The target was a rhodanese domain-containing protein from Methylobacterium gnaphalii, possibly a single domain of it. Its site was a largely hydrophobic helical surface bordered by loops and charged side chains, and the binder was an antibody Fv.

Target sequence: MHNTGLLDPSALSERWLVLDARSAENYRLGHWPRAIRVPVTDWETMAKQTNTDLAQDRHWRGSIGALGIDGRRPVAVYDDGRMTEAARVWFILQHFEWLPPSSMAAGPF

Starting heavy and light chains: VH: EVQLVQSGAEVKKPGDSLKISCKGSGYNITDYFMGWVRQKPGKGLEWMGIILPIDSLTRYSPSSLGQVSISVDKSISTAYLQWSSLKASDTAMYYCARYALRFTEKGYSLFIDYWGQGTLVTVSS VL: QSVLTQPPSVSAAPGQKVTISCSGSNSNIGNYYVSWYQQLPETAPKLLIYENNKRPSGIPDRFSGSKSGTSATLGITGLQTGDEADYYCGTLQYRGPTWVFGTGTKVTVL

The predicted pose of the binder on its target:
């Protein structure tokens, strides 16, 4: 996915959750203020295992909720600029109904 | 130039298996969702499902869940729609569709920007 | 199963204007962007309008889109015989990512 719009999560109100969909290494080297890292590769692995696949509602609501995602607050996601990781986060949150309609923004780091 | 090229028309009997294909060219298939849309004779467009090719995350319409399988082979930029046992009611034109996901200032937009030419599947006893 | 409601057909003389409505709910049109697709006879659909009112490159400005509340509208001015086609609206459906199309509208040029 490509997006010509730029997102500045630091300019968002405190209501917005700010998520970093980059690698753990890149997150440790520097991330936006208030950004919480989303373990997208772990989510992919869990989605492919029988005991944690997308049908395991309690497991996924627990994992998503631990990030502070509550289905009420808008979500800003940034990745390395290819937008592929932002699209993965979008899919998962859409699947579990954790995004209010039209309440996700995304852009490059 | 972006193109979605589908496999040729099929004539089948109830109970047959079938796998039809959609090859994307002119873009990186992992940058877009791929979907399947059917159109029964004389009817409108009916969404069947969507896949994110990079990791094969898939969502089906209620009528398609458990009835068909959507998959992707990234190495040859090809999406598939597959039945294990066709029914006469599966007679339709099947389109692959490339979905673009755009993040806007007001949220996000999903829309189909390119369509395949269609694969006519005829299932008759 | 949710569906977006469109009139089955509309018609007008060449050069006239037609409008096509697409009626949904807060679970789809009310909260998500709408796109429109044109399907000429015996061909695949093609994108006509996206993000409610934007035209992709190559679509003439006599095609327009708008959205208000839970309804969307496609307008065609300067109607030509080449505009005879079926037209479908489409959007996201809440509890997704799922998609929904309108019932389709046949445009006839008199």
């Amino acid at each position: 996915m490509h997006n010509t719009g730029l997102l500045d999560p630091s300019a968002l109100s405190e209501r917005w959750l700010v998520l970093d969909a980059r690698s753990a290494e890149n997150y440790r080297l520097g991330h936006w203020p208030r950004a919480i890292r989303v373990p997208v590769t772990d989510w992919e692995t869990m989605a492919k295992q029988t005991n944690t696949d997308l049908a395991q509602d309690r497991h996924w609501r627990g994992s998503i909720g631990a990030l502070g995602i509550d289905g009420r607050r808008p979500v800003a996601v940034y990745d390395d600029g290819r937008m592929t990781e932002a699209a993965r986060v979008w899919f998962i949150l859409q699947h579990f109904e954790w995004l209010p309609p039209s309440s996700m923004a995304a852009g490059p780091f | 130039e972006v193109q979605l090229v589908q496999s040729g028309a099929e004539v089948k009997k109830p109970g047959d298996s079938l796998k039809i294909s959609c090859k994307g060219s002119g873009y990186n298939i992992t940058d877009y969702f791929m979907g399947w849309v059917r159109q029964k004779p004389g009817k409108g467009l009916e969404w069947m499902g969507i896949i994110l090719p990079i990791d094969s995350l898939t969502r089906y319409s209620p009528s398609s869940l458990g009835q068909v399988s959507i998959s992707v082979d990234k190495s040859i930029s090809t999406a598939y729609l597959q039945w294990s046992s066709l029914k006469a009611s599966d007679t339709a034109m099947y389109y692959c569709a490339r979905y673009a996901l755009r993040f806007t200032e007001k949220g996000y937009s999903l829309f189909i920007d390119y369509w395949g030419q269609g694969t006519l599947v005829t299932v008759s006893s | 199963q949710s569906v977006l409601t469109q009139p089955p057909s509309v018609s007008a003389a060449p050069g006239q204007k037609v409008t096509i409505s697409c009626s949904g709910s807060n679970s789809n049109i009310g909260n998500y962007y709408v796109s429109w697709y044109q399907q000429l006879p015996e061909t695949a659909p093609k994108l006509l309008i996206y993000e409610n009112n934007k035209r992709p490159s190559g679509i003439p400005d006599r095609f327009s889109g708008s959205k208000s509340g839970t309804s969307a509208t496609l307008g065609i001015t300067g109607l030509q015989t080449g505009d005879e086609a079926d037209y479908y609206c489409g959007t996201l459906q809440y509890r997704g990512p799922t998609w929904v199309f309108g019932t389709g509208t046949k445009v006839t040029v008199l």

Numbering runs sequentially along each chain. All structures and binding outcomes here were predicted from modeled complexes, and none was measured. Each variant was compared with the parent sequence, the best design up to that point.

The first variant combined heavy-chain L57F and light-chain R95G. The leucine had rested against target F91 and I92, and the arginine had formed a salt bridge with target E97. Under these replacements, predicted affinity fell sharply. No reliable complex emerged, so the cause was unclear: the rigid ring may have fitted poorly, or glycine may have loosened the light-chain loop.

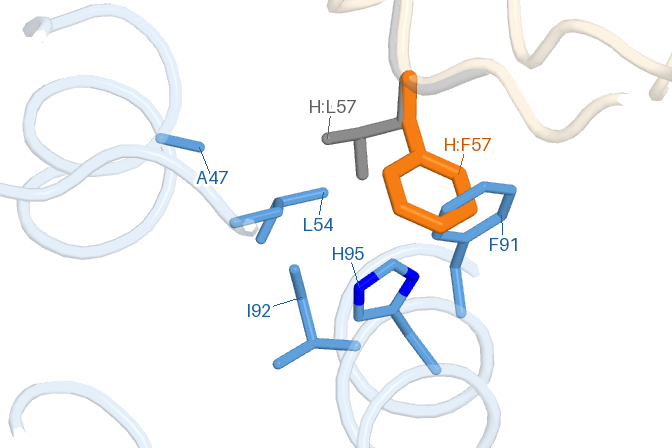
Heavy-chain L57F near target F91 and I92, with the old side chain gray, the new one orange and target residues blue. These views use one predicted model apiece and draw its polar contacts as dashes; some don't hold up in repeat predictions, and the text doesn't count them.

Next came heavy-chain N28Q, G107A and Y108L. N28 had grazed target R82, G107 had grazed target S102 and M104, and Y108 had packed against target W90 and M104 while hydrogen-bonding to Q94. Compared with the parent sequence, the set was predicted to reduce affinity greatly. The binding position was uncertain. Leucine offers neither a ring nor a hydroxyl, making Y108L a plausible culprit.

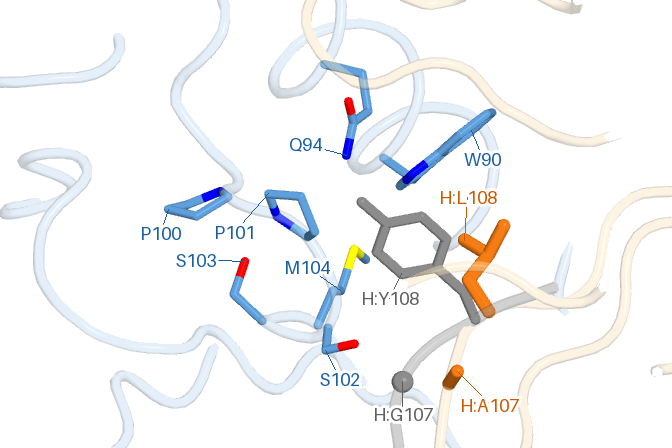
Heavy-chain Y108L and G107A near target W90, Q94 and M104.

Heavy-chain L57Y and G107S revisited the leucine on target F91 and I92 and the glycine beside target S102 and M104. This variant was predicted to preserve affinity. Y57 added contacts with target A47 and L54 and a hydrogen bond to the E44 backbone, while S107 made a backbone hydrogen bond with target M104. Lost hydrogen bonds to target R82 and H95 may have offset these gains. A ring could evidently fit at position 57.

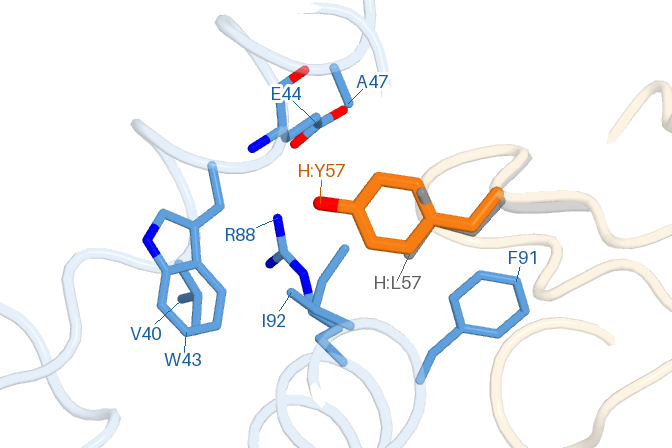
Heavy-chain L57Y among target E44, A47, F91 and I92.

Light-chain N31T, L92M and P97W replaced residues that had touched target P101, target W90, and target W90, F91 and Q94, respectively. With them present, the binder's modeled hold loosened severely, leaving no dependable pose. Exchanging a compact, loop-stiffening proline for tryptophan may have crowded the target's helix.

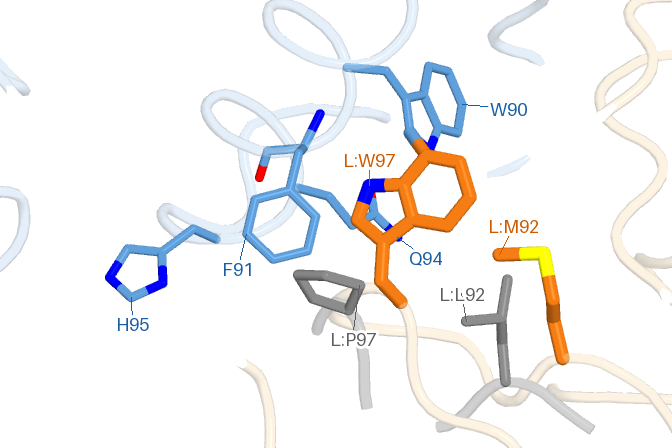
Light-chain P97W and L92M beside target W90, F91 and Q94.

Another variant joined heavy-chain L57M and E105A with light-chain Y94N. L57 had lain on target F91 and I92, E105 had lacked a stable contact, and Y94 had touched target E97 and P101. The predicted effect on binding was favorable, and this became the parent sequence. M57 kept the leucine's partners and reached target A47, while binder A105 and N94 made only faint contacts. Flexible methionine may have followed the hydrophobic surface better, though its contribution was not isolated.

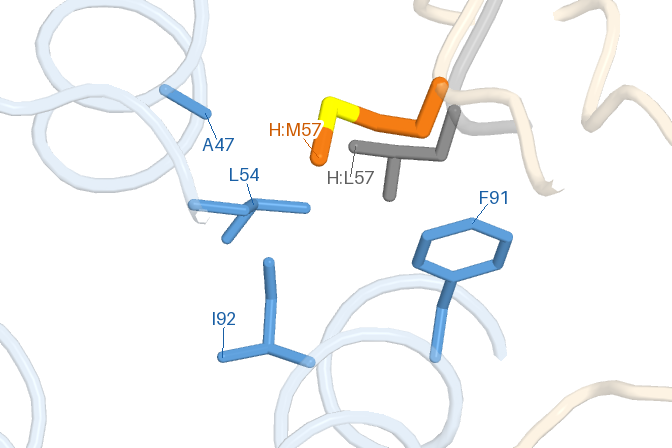
Heavy-chain L57M with target A47, L54, F91 and I92.

Heavy-chain T30L and F103Y were then paired with light-chain G96M. T30 had hydrogen-bonded to target R82, F103 had nestled among target M83, A86, W90, M104 and A106, and G96 had made backbone hydrogen bonds with target Q94 and H95. With these in place, predicted binding was far weaker than for the parent sequence. The model found no convincing arrangement. A hydroxyl may have suited the greasy surroundings of F103 poorly, and the other replacements put hydrogen bonds at risk.

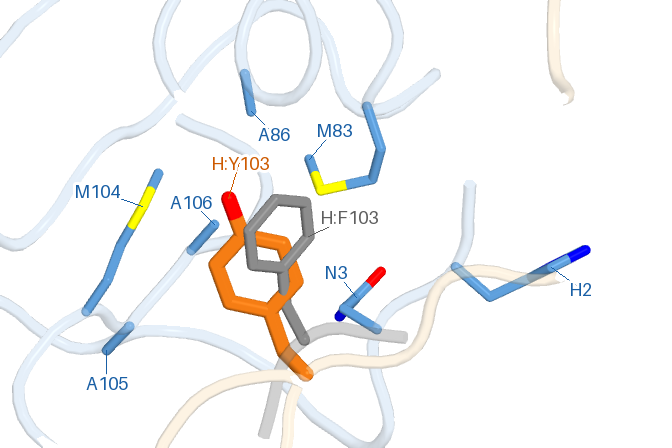
Heavy-chain F103Y near target M83, A86, M104 and A106.

Heavy-chain F33W, R102I and Y108F followed. F33 had contacted target M1, W90 and F91, R102 had leaned on target H2, and Y108 had lain across target W90, P101 and M104, bonded to Q94. Under this combination, computed affinity dropped steeply, and the complex could not be placed reliably. Tryptophan may have been too bulky, and phenylalanine lacked the hydroxyl likely needed for the Q94 bond.

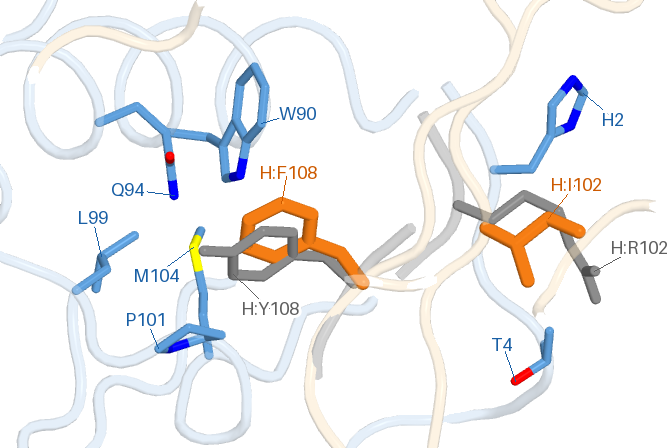
Heavy-chain Y108F and R102I near target H2, W90 and Q94.

Heavy-chain L101N and Y108R changed two neighbors of target W90, the leucine also having touched target M1 and A87. Relative to the parent sequence, the pair was predicted to reduce affinity substantially. No trustworthy structure resulted, but burying an amide and a positive charge against this nonpolar patch would probably be costly.

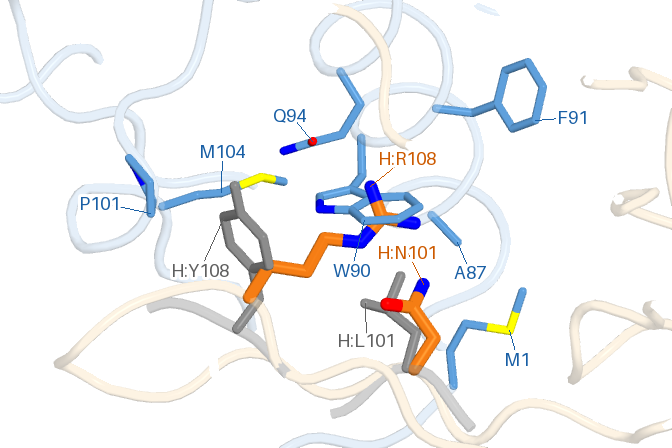
Heavy-chain Y108R and L101N around target M1, A87 and W90.

Heavy-chain F33L, A100S and R102Q altered the ring on target M1, W90 and F91, an alanine with no lasting contact, and the arginine on target H2. This variant was predicted to enhance affinity and became the parent sequence. L33 retained only target F91, but heavy-chain L52 gained target M1, A87 and F91. S100 and Q102 merely brushed target H2. The smaller side chain at 33 may have let L52 settle closer.

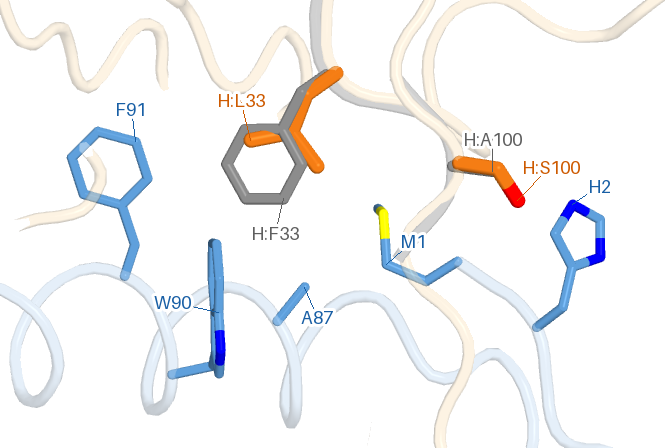
Heavy-chain F33L and A100S near target M1, H2 and F91.

Heavy-chain M57L and A105R came with light-chain P97F. The methionine had touched target A47, L54 and F91, the alanine target L7, and the proline target W90, F91 and Q94. With these present, the modeled hold loosened. F97 added target H95, but L57 lost target A47, R105 gave up the packing against target L7, and heavy-chain D55 lost a backbone hydrogen bond to target K48. Those losses may have outweighed the new ring's contacts.

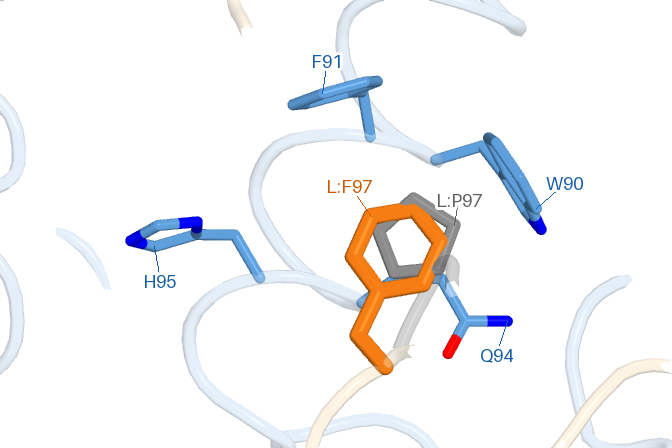
Light-chain P97F against target W90, F91, Q94 and H95.

Heavy-chain L33K and K106S replaced the leucine on target F91 and a lysine that had skimmed target P101, S102, M104 and A105. The predicted effect was strongly detrimental, with no credible bound structure. A charge placed among the hydrophobic neighbors of position 33 seemed the likelier cause.

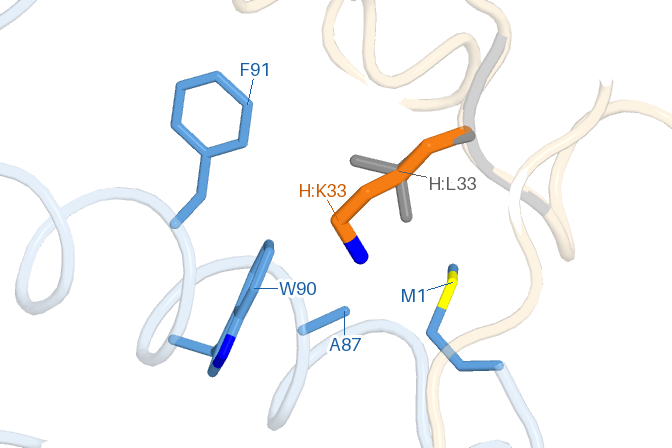
Heavy-chain L33K near target M1, A87, W90 and F91.

Heavy-chain R59Y and G107M were combined with light-chain Y32V. R59 had touched target F91 and hydrogen-bonded to H95, G107 had lain loosely along target P101, M104 and A105, and Y32 had covered target P101. With these in place, computed binding was much weaker than for the parent sequence. The pose was unresolved. Methionine may have overfilled position 107, or valine may have covered the target proline less well than a ring.

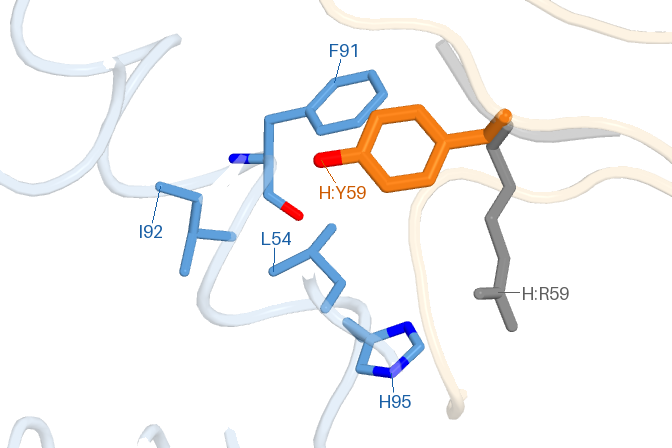
Heavy-chain R59Y near target F91 and H95.

Heavy-chain T30W and K106Y accompanied light-chain G96M. T30 had only grazed target M1 and T84, K106 had skimmed the stretch around target S102, and G96 had bonded through its backbone to target Q94 and H95. Under these replacements, predicted affinity moved downward. Neither new ring made firm contact, and M96 lost the backbone bonds, perhaps because they required a conformation that glycine adopts more easily.

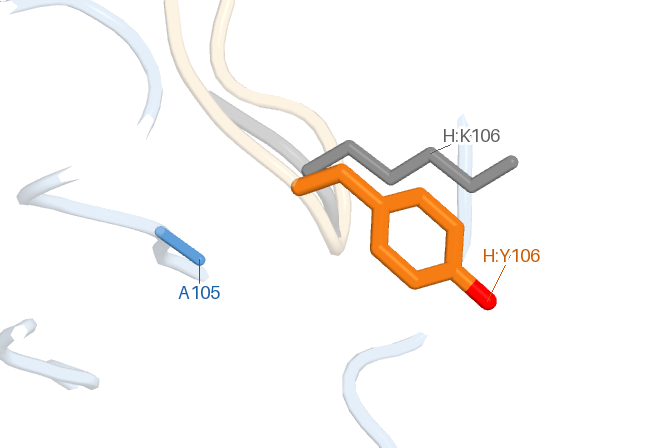
Heavy-chain K106Y beside target A105.

Heavy-chain R59H and K106Q changed the arginine on target F91 and H95 and the same loosely engaged lysine. Compared with the parent sequence, they were predicted to enhance affinity, and both were carried forward. H59 hydrogen-bonded to target H95 and packed against it, while Q106 stayed peripheral. Heavy-chain Y108 gained a backbone hydrogen bond with target P101, and the salt bridge from light-chain R95 to target E97 disappeared. Histidine's compact polar ring may have suited H95, although the replacements were not tested separately.

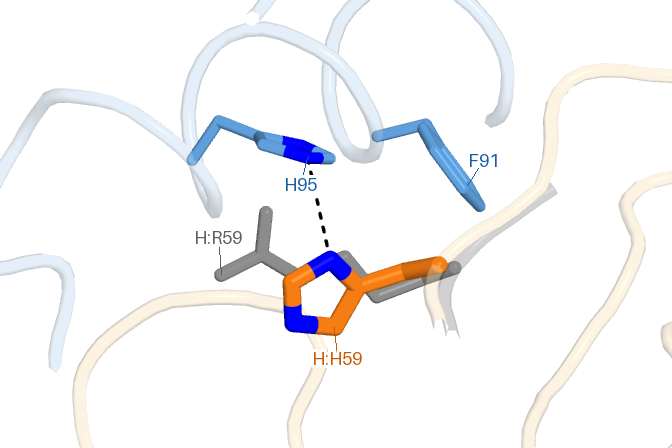
Heavy-chain R59H beside target F91 and H95.

Heavy-chain Y32H, T104S and A105E replaced a tyrosine hydrogen-bonded to target H2, a threonine backbone-bonded to target A106, and the alanine on target L7. This variant was predicted to preserve affinity, and the parent sequence stayed. S104 and E105 kept their predecessors' contacts, suggesting that these depended little on side-chain identity. H32 lost the bond to target H2 without an evident overall cost.

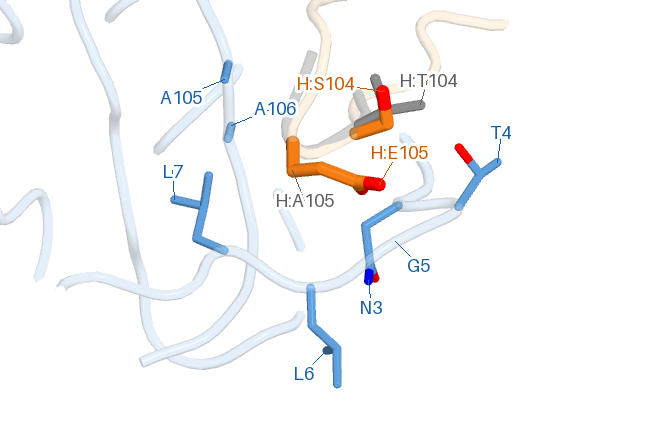
Heavy-chain A105E and T104S near target L7 and A106.

The best design therefore carried heavy-chain F33L, L57M, R59H, A100S, R102Q, E105A and K106Q, plus light-chain Y94N. It was predicted to bind far better than the starting antibody, with a confidently modeled interface.

Final heavy and light chains: VH: EVQLVQSGAEVKKPGDSLKISCKGSGYNITDYLMGWVRQKPGKGLEWMGIILPIDSMTHYSPSSLGQVSISVDKSISTAYLQWSSLKASDTAMYYCARYSLQFTAQGYSLFIDYWGQGTLVTVSS VL: QSVLTQPPSVSAAPGQKVTISCSGSNSNIGNYYVSWYQQLPETAPKLLIYENNKRPSGIPDRFSGSKSGTSATLGITGLQTGDEADYYCGTLQNRGPTWVFGTGTKVTVL

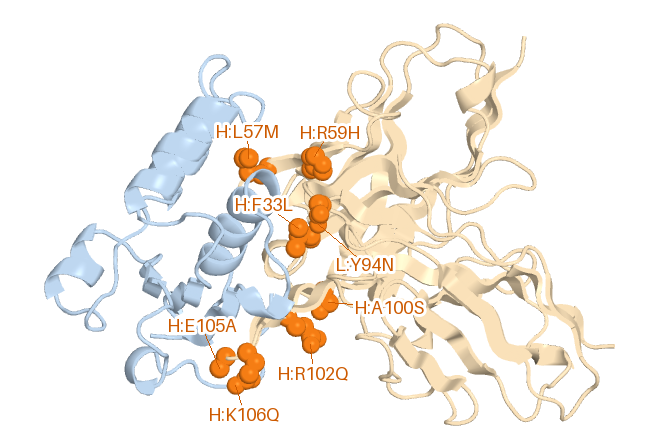
The final complex, with the target pale blue, the binder pale orange and side chains that differ from the start as orange spheres.

Overall, the predictions favored closely fitted hydrophobic cover over target W90 and F91. Heavy-chain L101, F103 and Y108 and light-chain P97 surrounded W90, while heavy-chain L33, L52 and M57 supplied aliphatic side chains around F91. Polar partners ringed this core: heavy-chain D31 and D55 formed salt bridges with target R82 and R88, heavy-chain H59 met target H95, and tyrosines at heavy-chain 108 and light-chain 32 hydrogen-bonded to target Q94. Glycine at light-chain 96 supported backbone bonding, whereas heavy-chain 104 and 105 appeared more permissive.

Because replacements always came in groups, the cautions remained inferences. The predictions argued against charge or extra bulk at heavy-chain 33, added polarity at heavy-chain 101 and 103, any of the tested substitutes for heavy-chain Y108, and large side chains at light-chain 96 and 97.